# Designing a minibinder for a Chitinophagaceae S24 family peptidase

The target was an S24 family peptidase from Chitinophagaceae.

Target sequence: MRTNEPHRLSKIARSSPRKLVDRGDSGLCWDSGDSVDLHNFLTQNSIHVQLVRIVTNAMRPSGLHPGGIAVVDRGKPTKEGQVVHVRYNGHEVIRRLIKRAGQWLLVADDPRIEELLITDEDIVEKLGVVTAGIILLHNT

Starting binder sequence: MEEEEEKIEFAVYFLINGKYIEVEFEIDSNNKIKILSMKDKDYTIKKIVKKIKIKDLTIYEVIFLDKDGEEITQNFPFSSKKRRKQ

Here is the predicted structure of the unmutated complex.
Amino acid sequence: MRTNEPHRLSKIARSSPRKLVDRGDSGLCWDSGDSVDLHNFLTQNSIHVQLVRIVTNAMRPSGLHPGGIAVVDRGKPTKEGQVVHVRYNGHEVIRRLIKRAGQWLLVADDPRIEELLITDEDIVEKLGVVTAGIILLHNT
Amino acid sequence: MEEEEEKIEFAVYFLINGKYIEVEFEIDSNNKIKILSMKDKDYTIKKIVKKIKIKDLTIYEVIFLDKDGEEITQNFPFSSKKRRKQ
Repeated sequence: MRTNEPHRLSKIARSSPRKLVDRGDSGLCWDSGDSVDLHNFLTQNSIHVQLVRIVTNAMRPSGLHPGGIAVVDRGKPTKEGQVVHVRYNGHEVIRRLIKRAGQWLLVADDPRIEELLITDEDIVEKLGVVTAGIILLHNT
Repeated sequence: MEEEEEKIEFAVYFLINGKYIEVEFEIDSNNKIKILSMKDKDYTIKKIVKKIKIKDLTIYEVIFLDKDGEEITQNFPFSSKKRRKQ
């Protein structure tokens, strides 16, 4: 657990449902646990960029494939329609942020995956905005 | 016979205006990048620049043109560690 989180509340589950930060064998040698502060500093695009391994099919229609890497900008302001990396009631997820009928939702692009409603009783921490997804292609 | 030059094919899905634009790239053993395909009707790629290399990360800058001719810049890191032969 990243112990620097300031709002770890007792009602939040401690589990990490997606294992979004992962040191798997992707064939790409990204250090998934590193902050890329130097990268952000040099590119002028954001303060922090984090690489997060994608482990579910939730956002596959948007090119965020299981086994791929999400590029997460931790400093980018959140807006409707963006794909966001958040901790929702103790669980890290990557979902599209949608406002519907005055309510915010974390929606999967895969219609088989249940959407998550954001209510006043939910504990939601923004971890960043997903700006790109990277996946190795099989050589043919 | 054996691959004389290793090439890595990958796709990057860039977030532009709330949608992801898929671009397929190829990187050779000299970190030279090449566009293999792009499936979008509203955007074209003007230029790709290898910006800098920091340890094992190479930063690529992709400059898109939208339908109005305005430039949109996107960056992605790529690690070349796997290319080491041992």

All structures and binding effects here were computed, and it would take experiments to confirm them.

1. The first mutant combined A11V, K51Y and F78W, and predicted affinity decreased relative to the starting design, which served as the reference. In the binder's first strand, A11 had formed a backbone hydrogen bond with target I135 and touched L137. F78 had rested against target W30, while K51 had no lasting partner. Larger side chains may have crowded the interface, but the mutant could not be placed reliably enough to tell.

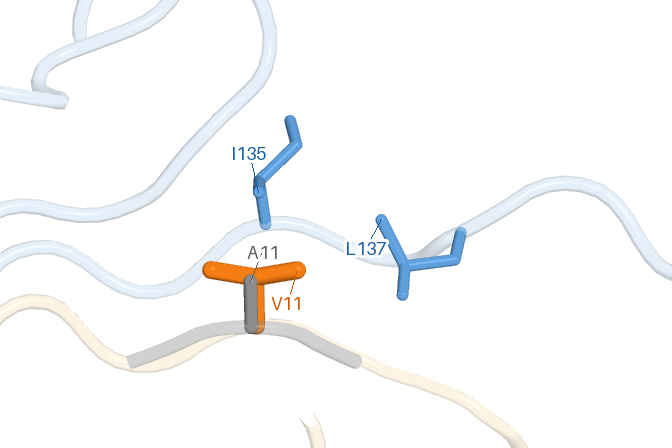
A11V overlaid on the reference pose near target I135 and L137, with the old side chain in gray, the new one in orange and target residues in blue. Dashes in these pictures mark polar contacts in a single prediction; the discussion ignores those that don't recur across predictions.

2. With L57K, S79R and K81R, the modelled interaction got weaker. Binder L57 had grazed target V36, loop residue S79 had touched target C29, and K81 had made no persistent contact. The mutant's position was uncertain, though long, charged side chains are plausibly poor partners for valine and cysteine.

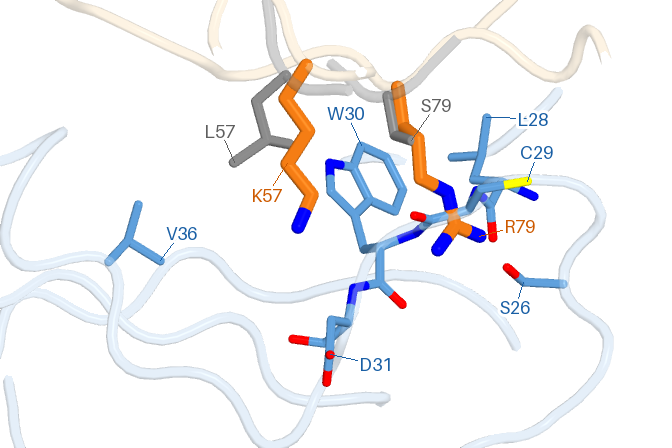
S79R and L57K overlaid on the reference pose, near target C29, W30 and V36.

3. F10M, Y13Q and K51H together were predicted to be deleterious, leaving no dependable binding mode. Binder F10 had lain against target L136, whereas K51 had no regular partner. Y13 had covered target G63, H65 and G133, hydrogen bonding to H65 and pairing with the G133 backbone. Removing two aromatic rings from the first strand probably cost useful packing surface.

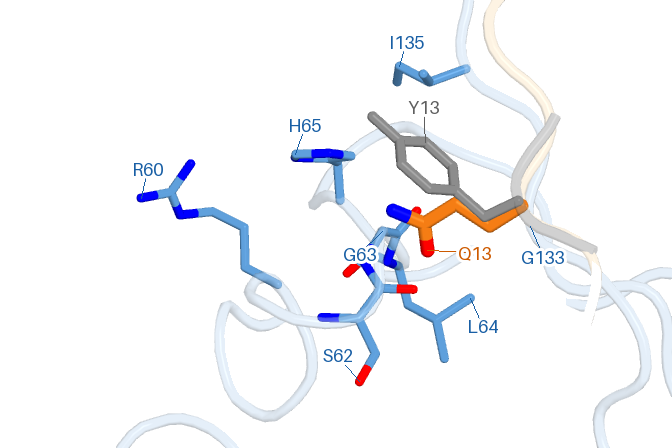
Y13Q overlaid on the reference pose, near target G63, H65 and G133.

4. The pair I59S and F76S reduced predicted binding. F76, in the binder's sixth strand, had leaned on target I134, and small, polar serine offers little to an isoleucine. I59 had no stable target contact, although it may have supported the binder's fold. No convincing complex emerged to separate these possibilities.

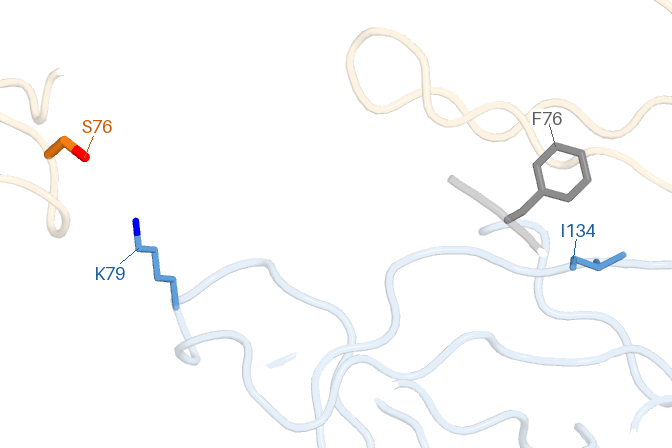
F76S overlaid on the reference pose, near target K79 and I134.

5. Next came Y20W, F78L and S79W, which were predicted to be harmful. Y20, in the binder's second strand, had touched target S62 and V83 and hydrogen bonded to the V130 backbone. Tryptophan lacks tyrosine's hydroxyl, and the other substitutions reshaped the side chains facing target W30 and C29. With the mutant's placement unresolved, the cause remained open.

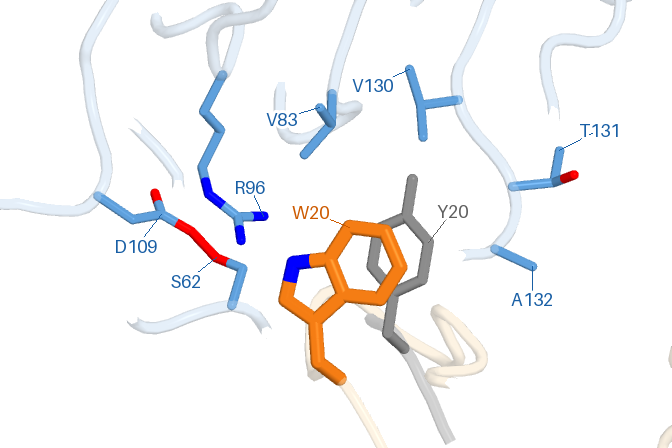
Y20W with target residues including S62, V83 and V130.

6. Predicted affinity decreased with I52K and K82R. Neither binder position, one in the fourth strand and one in the tail, had been in steady contact with the target, and the mutant found no clear pose. The contacts did not explain this result.

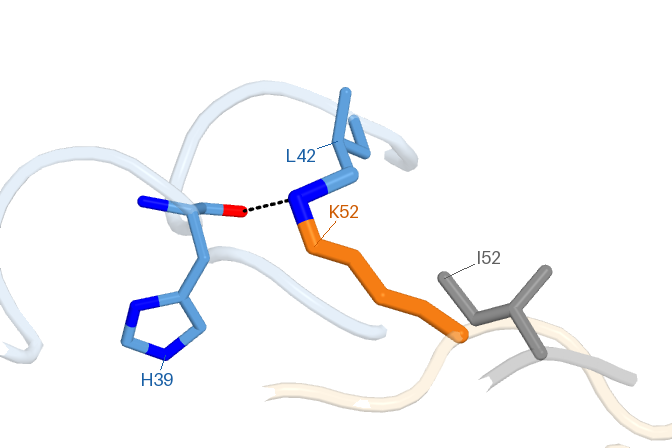
I52K with target H39 and L42.

7. Y20I and E24L, both in the binder's second strand, made the modelled interaction weaker. Y20 had met target S62, V83 and the V130 backbone, and E24 had lain against target L137. Leucine might seem a natural partner for another leucine, yet the mutant could not be docked with confidence. The starting design remained the reference.

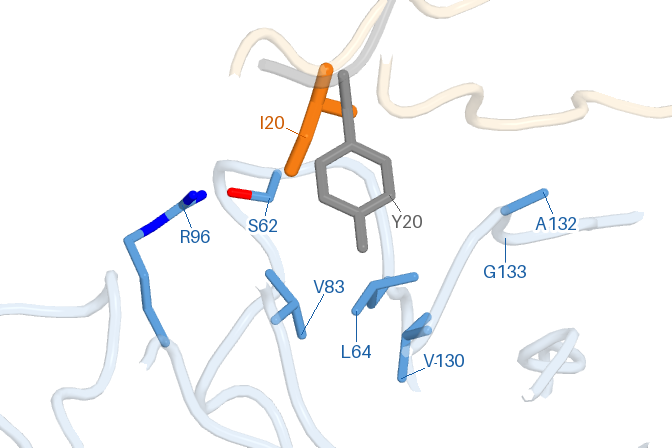
Y20I overlaid on the reference pose, near target S62, V83 and V130.

8. With L57F and K82F, predicted affinity increased greatly. Binder L57 had only brushed target V36, but F57 settled against both V36 and L51. K82 had lacked a regular partner, whereas F82 reached a hydrophobic patch formed by target L51, I69, I134 and L136. The pose shifted: binder E9 gained a hydrogen bond to target H138, P77 met V71 and R83 met L136, while F78 left W30. Covering nonpolar surface likely drove the gain, though neither substitution was tested alone. This mutant became the reference.

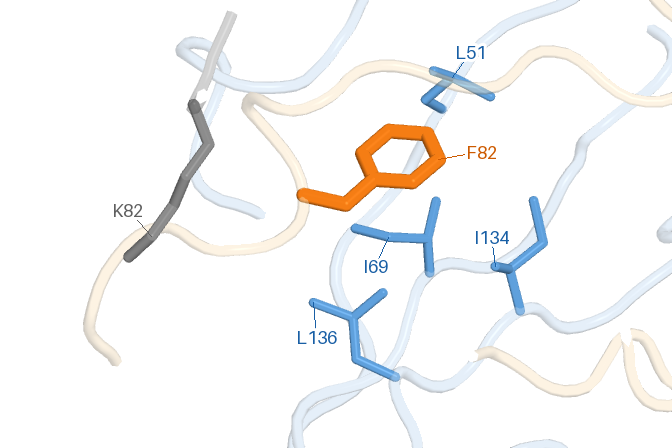
K82F with target L51, I69, I134 and L136, the old binder overlaid on the new pose.

9. Y13D with P77E was predicted to be strongly deleterious, and no credible pose was found. Binder Y13 had rested on target G63 and H65 while pairing with the G133 backbone, and P77 had nestled among target L38, L51 and V71. Carboxylates are costly to bury, so either could have disrupted these contacts, particularly glutamate in such greasy surroundings.

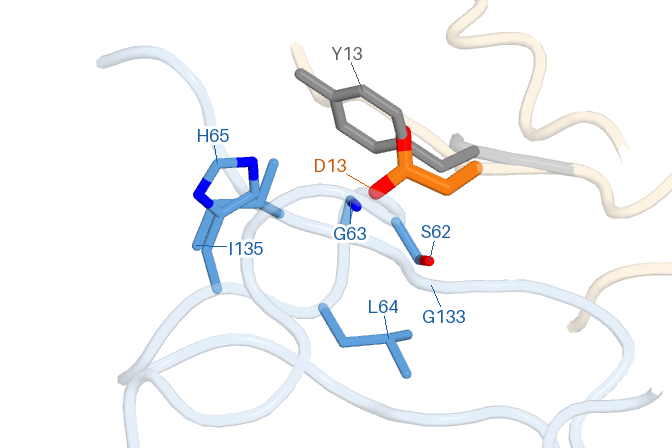
Y13D overlaid on the reference pose, near target G63, H65 and G133.

10. The modelled interaction got much weaker with E9S, L15H and I52L. Binder E9 had paired with the backbone of target L137 and hydrogen bonded to H138. L15 had paired with target T131 and touched V83 and V130, while I52 only skimmed target F41. The mutant's placement was unreliable, but a polar histidine facing valines was a plausible liability.

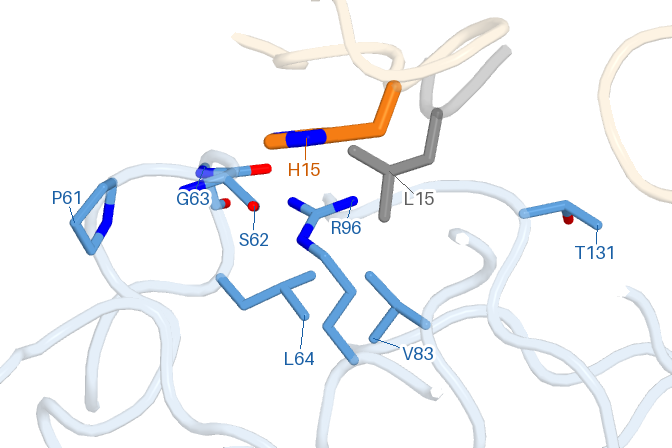
L15H overlaid on the reference pose, near target S62, V83 and T131.

11. I54Y and Q86M sharply reduced predicted binding. I54, in the binder's fourth strand, had sat against target F41, while the terminal Q86 had no consistent partner. Tyrosine may have been too bulky there, although no trustworthy complex was available to show a clash.

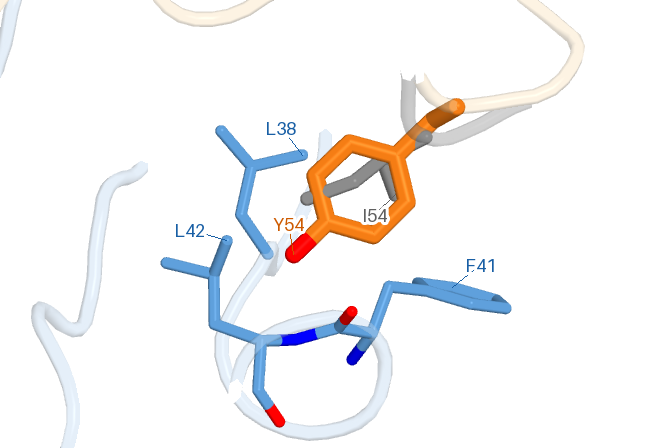
I54Y overlaid on the reference pose, near target L38, F41 and L42.

12. The combination of K7F, Q74T and P77E was predicted to be very harmful, again without a well-defined pose. Binder K7 had no lasting contact and Q74 had just grazed target T131, leaving P77, beside target L38, L51 and V71, as the main suspect. Its recurrence from mutant 9 strengthened the inference that this patch disfavored an acidic side chain.

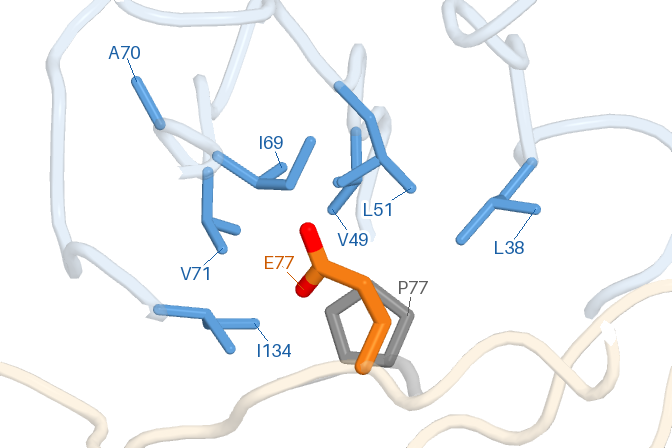
P77E overlaid on the reference pose, near target L38, L51 and V71.

13. Predicted binding improved with E9Q and F82I. Binder Q9 kept its backbone pairing and packing with target L137 but lost the H138 contacts. I82 still touched target I69 and L136, giving up L51 and I134. Elsewhere, binder F78 reached target I134 and K55 hydrogen bonded to the D37 backbone, while R83 left L136. The smaller hydrophobic side chain may have let its neighbors settle better, though removing a negative charge could also have helped. This mutant became the reference.

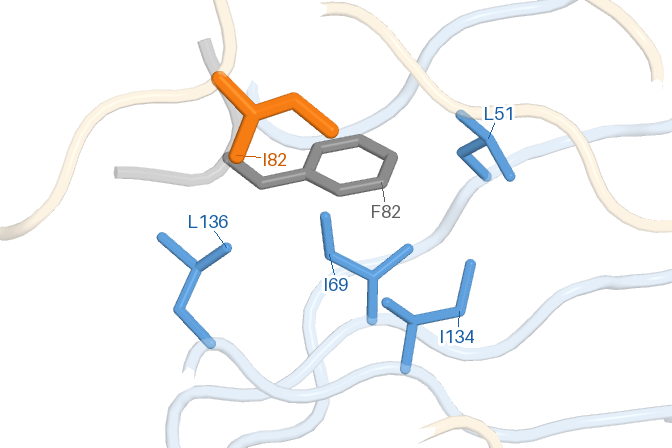
F82I with target L51, I69, I134 and L136.

14. G18N and I52E were predicted to be neutral. Binder loop residue 18 stayed at the fringe, with asparagine brushing target G81 as well as R96. I52 had skimmed target N40 and I47, whereas E52 hydrogen bonded to N40 and lay against I47. Binder L15 also gained target L64, and R83 regained L136. The new hydrogen bond may merely have replaced bonds to water, and the reference was kept.

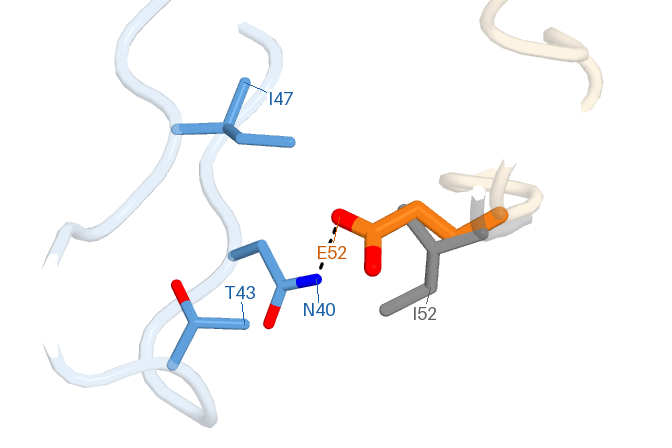
I52E with target N40, T43 and I47.

15. A11I together with G18N and I52E left predicted binding essentially unchanged. The latter two made the same contacts as in mutant 14. Binder I11 preserved the backbone bond to target I135 and added contact with L137. Y13 gained target I135 and L15 gained L64, but F78 lost I134. Comparing the two mutants suggested that position 11 tolerated isoleucine without benefiting from it, and none of these substitutions was carried forward.

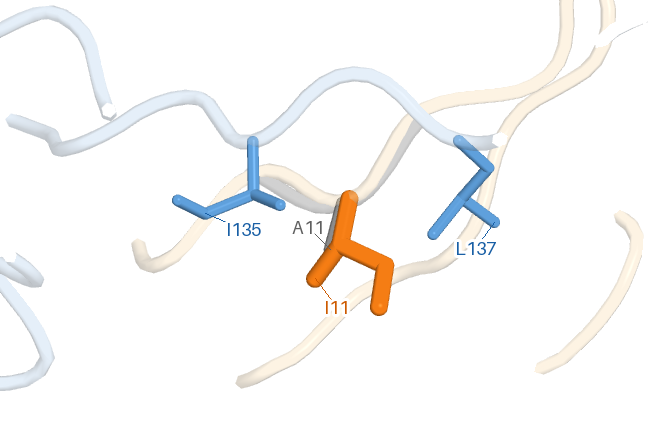
A11I with target I135 and L137.

16. Predicted affinity decreased steeply with Q9F, Y13W and R84T. Binder F9 and W13 retained their backbone pairing, and W13 added target I135 to its G63 and H65 contacts. In the tail, R84 had touched target L136 and H138 and hydrogen bonded to the L137 backbone, but T84 met only G67. Binder Y20 gained hydrogen bonds to target S62 and R96, while L15 lost S62 and K55 lost its D37 bond. Losing arginine's long reach was a plausible cause, though it was not isolated.

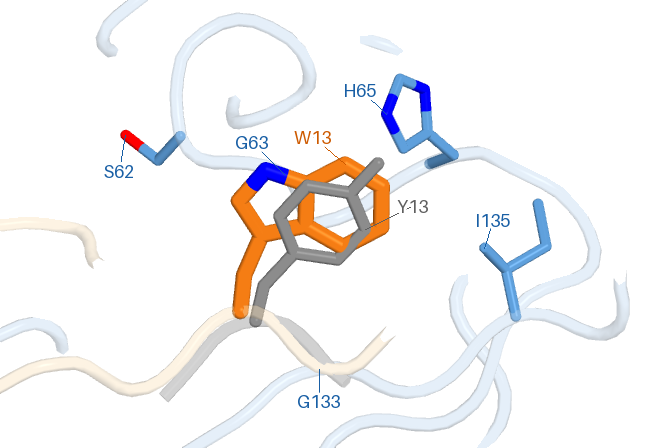
Y13W with target residues including G63, H65 and I135.

17. I8W, Y20P and E24K were together predicted to be beneficial. Binder I8 had only grazed target L136, whereas W8 lay against L136 and N139. P20 and K24 kept their predecessors' contacts with target S62 and L137, respectively, so tyrosine was not essential at position 20. New backbone hydrogen bonds joined binder K7 to target T140 and Q9 to H138. F10 gained target I134, while Q9 lost its packing against L137 and F78 left I134 and L136. The longer strand pairing, perhaps supported by tryptophan's broad ring, offered a likely explanation. All three substitutions were kept.

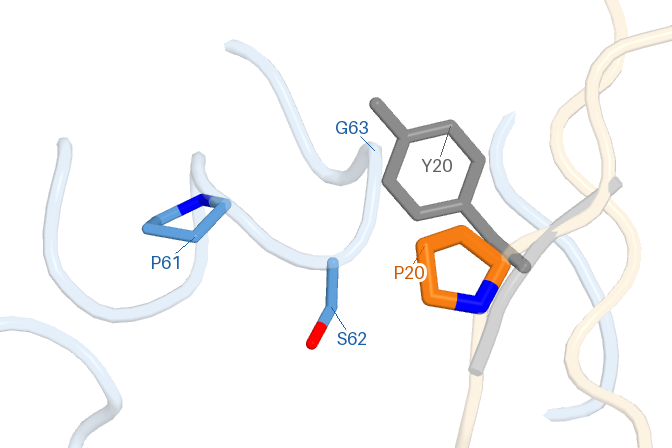
Y20P with target P61, S62 and G63.

Mutant 17 was the best design overall, carrying I8W, E9Q, Y20P, E24K, L57F and K82I. Its predicted binding was greatly improved over the start, and its interface was modelled with confidence.

Final binder sequence: MEEEEEKWQFAVYFLINGKPIEVKFEIDSNNKIKILSMKDKDYTIKKIVKKIKIKDFTIYEVIFLDKDGEEITQNFPFSSKIRRKQ

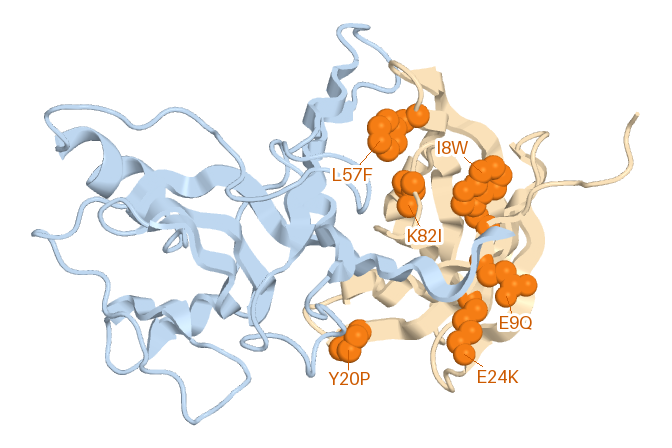
The final complex, with the target in pale blue, the binder in pale orange and side chains that differ from the start as orange spheres.

The predictions favored a binder that paired its first strand, from K7 to L15, with the target backbone between T131 and T140. Along that strand, they favored large hydrophobic side chains: W8 and F10 against target L136, Y13 over G63 and H65, and L15 against V83 and V130. A second, nonpolar surface complemented it, with binder F57 on target L38 and L51, P77 on L51 and V71, and F76 on I134. In the tail, the long R84 reached the target L137 backbone. Hydrophobic residues at binder position 82 accompanied two gains, although I82 was not among the final model's contacts.

The predictions disfavored mutants that put charged or polar groups at binder positions 15, 57, 76 or 77, or replaced Y13 or R84, with the caveat that these substitutions always came with others. Extra contacts from positions 11, 18 and 52 brought no predicted gain. What the models favored most was extended backbone pairing, backed by well-fitted hydrophobic side chains.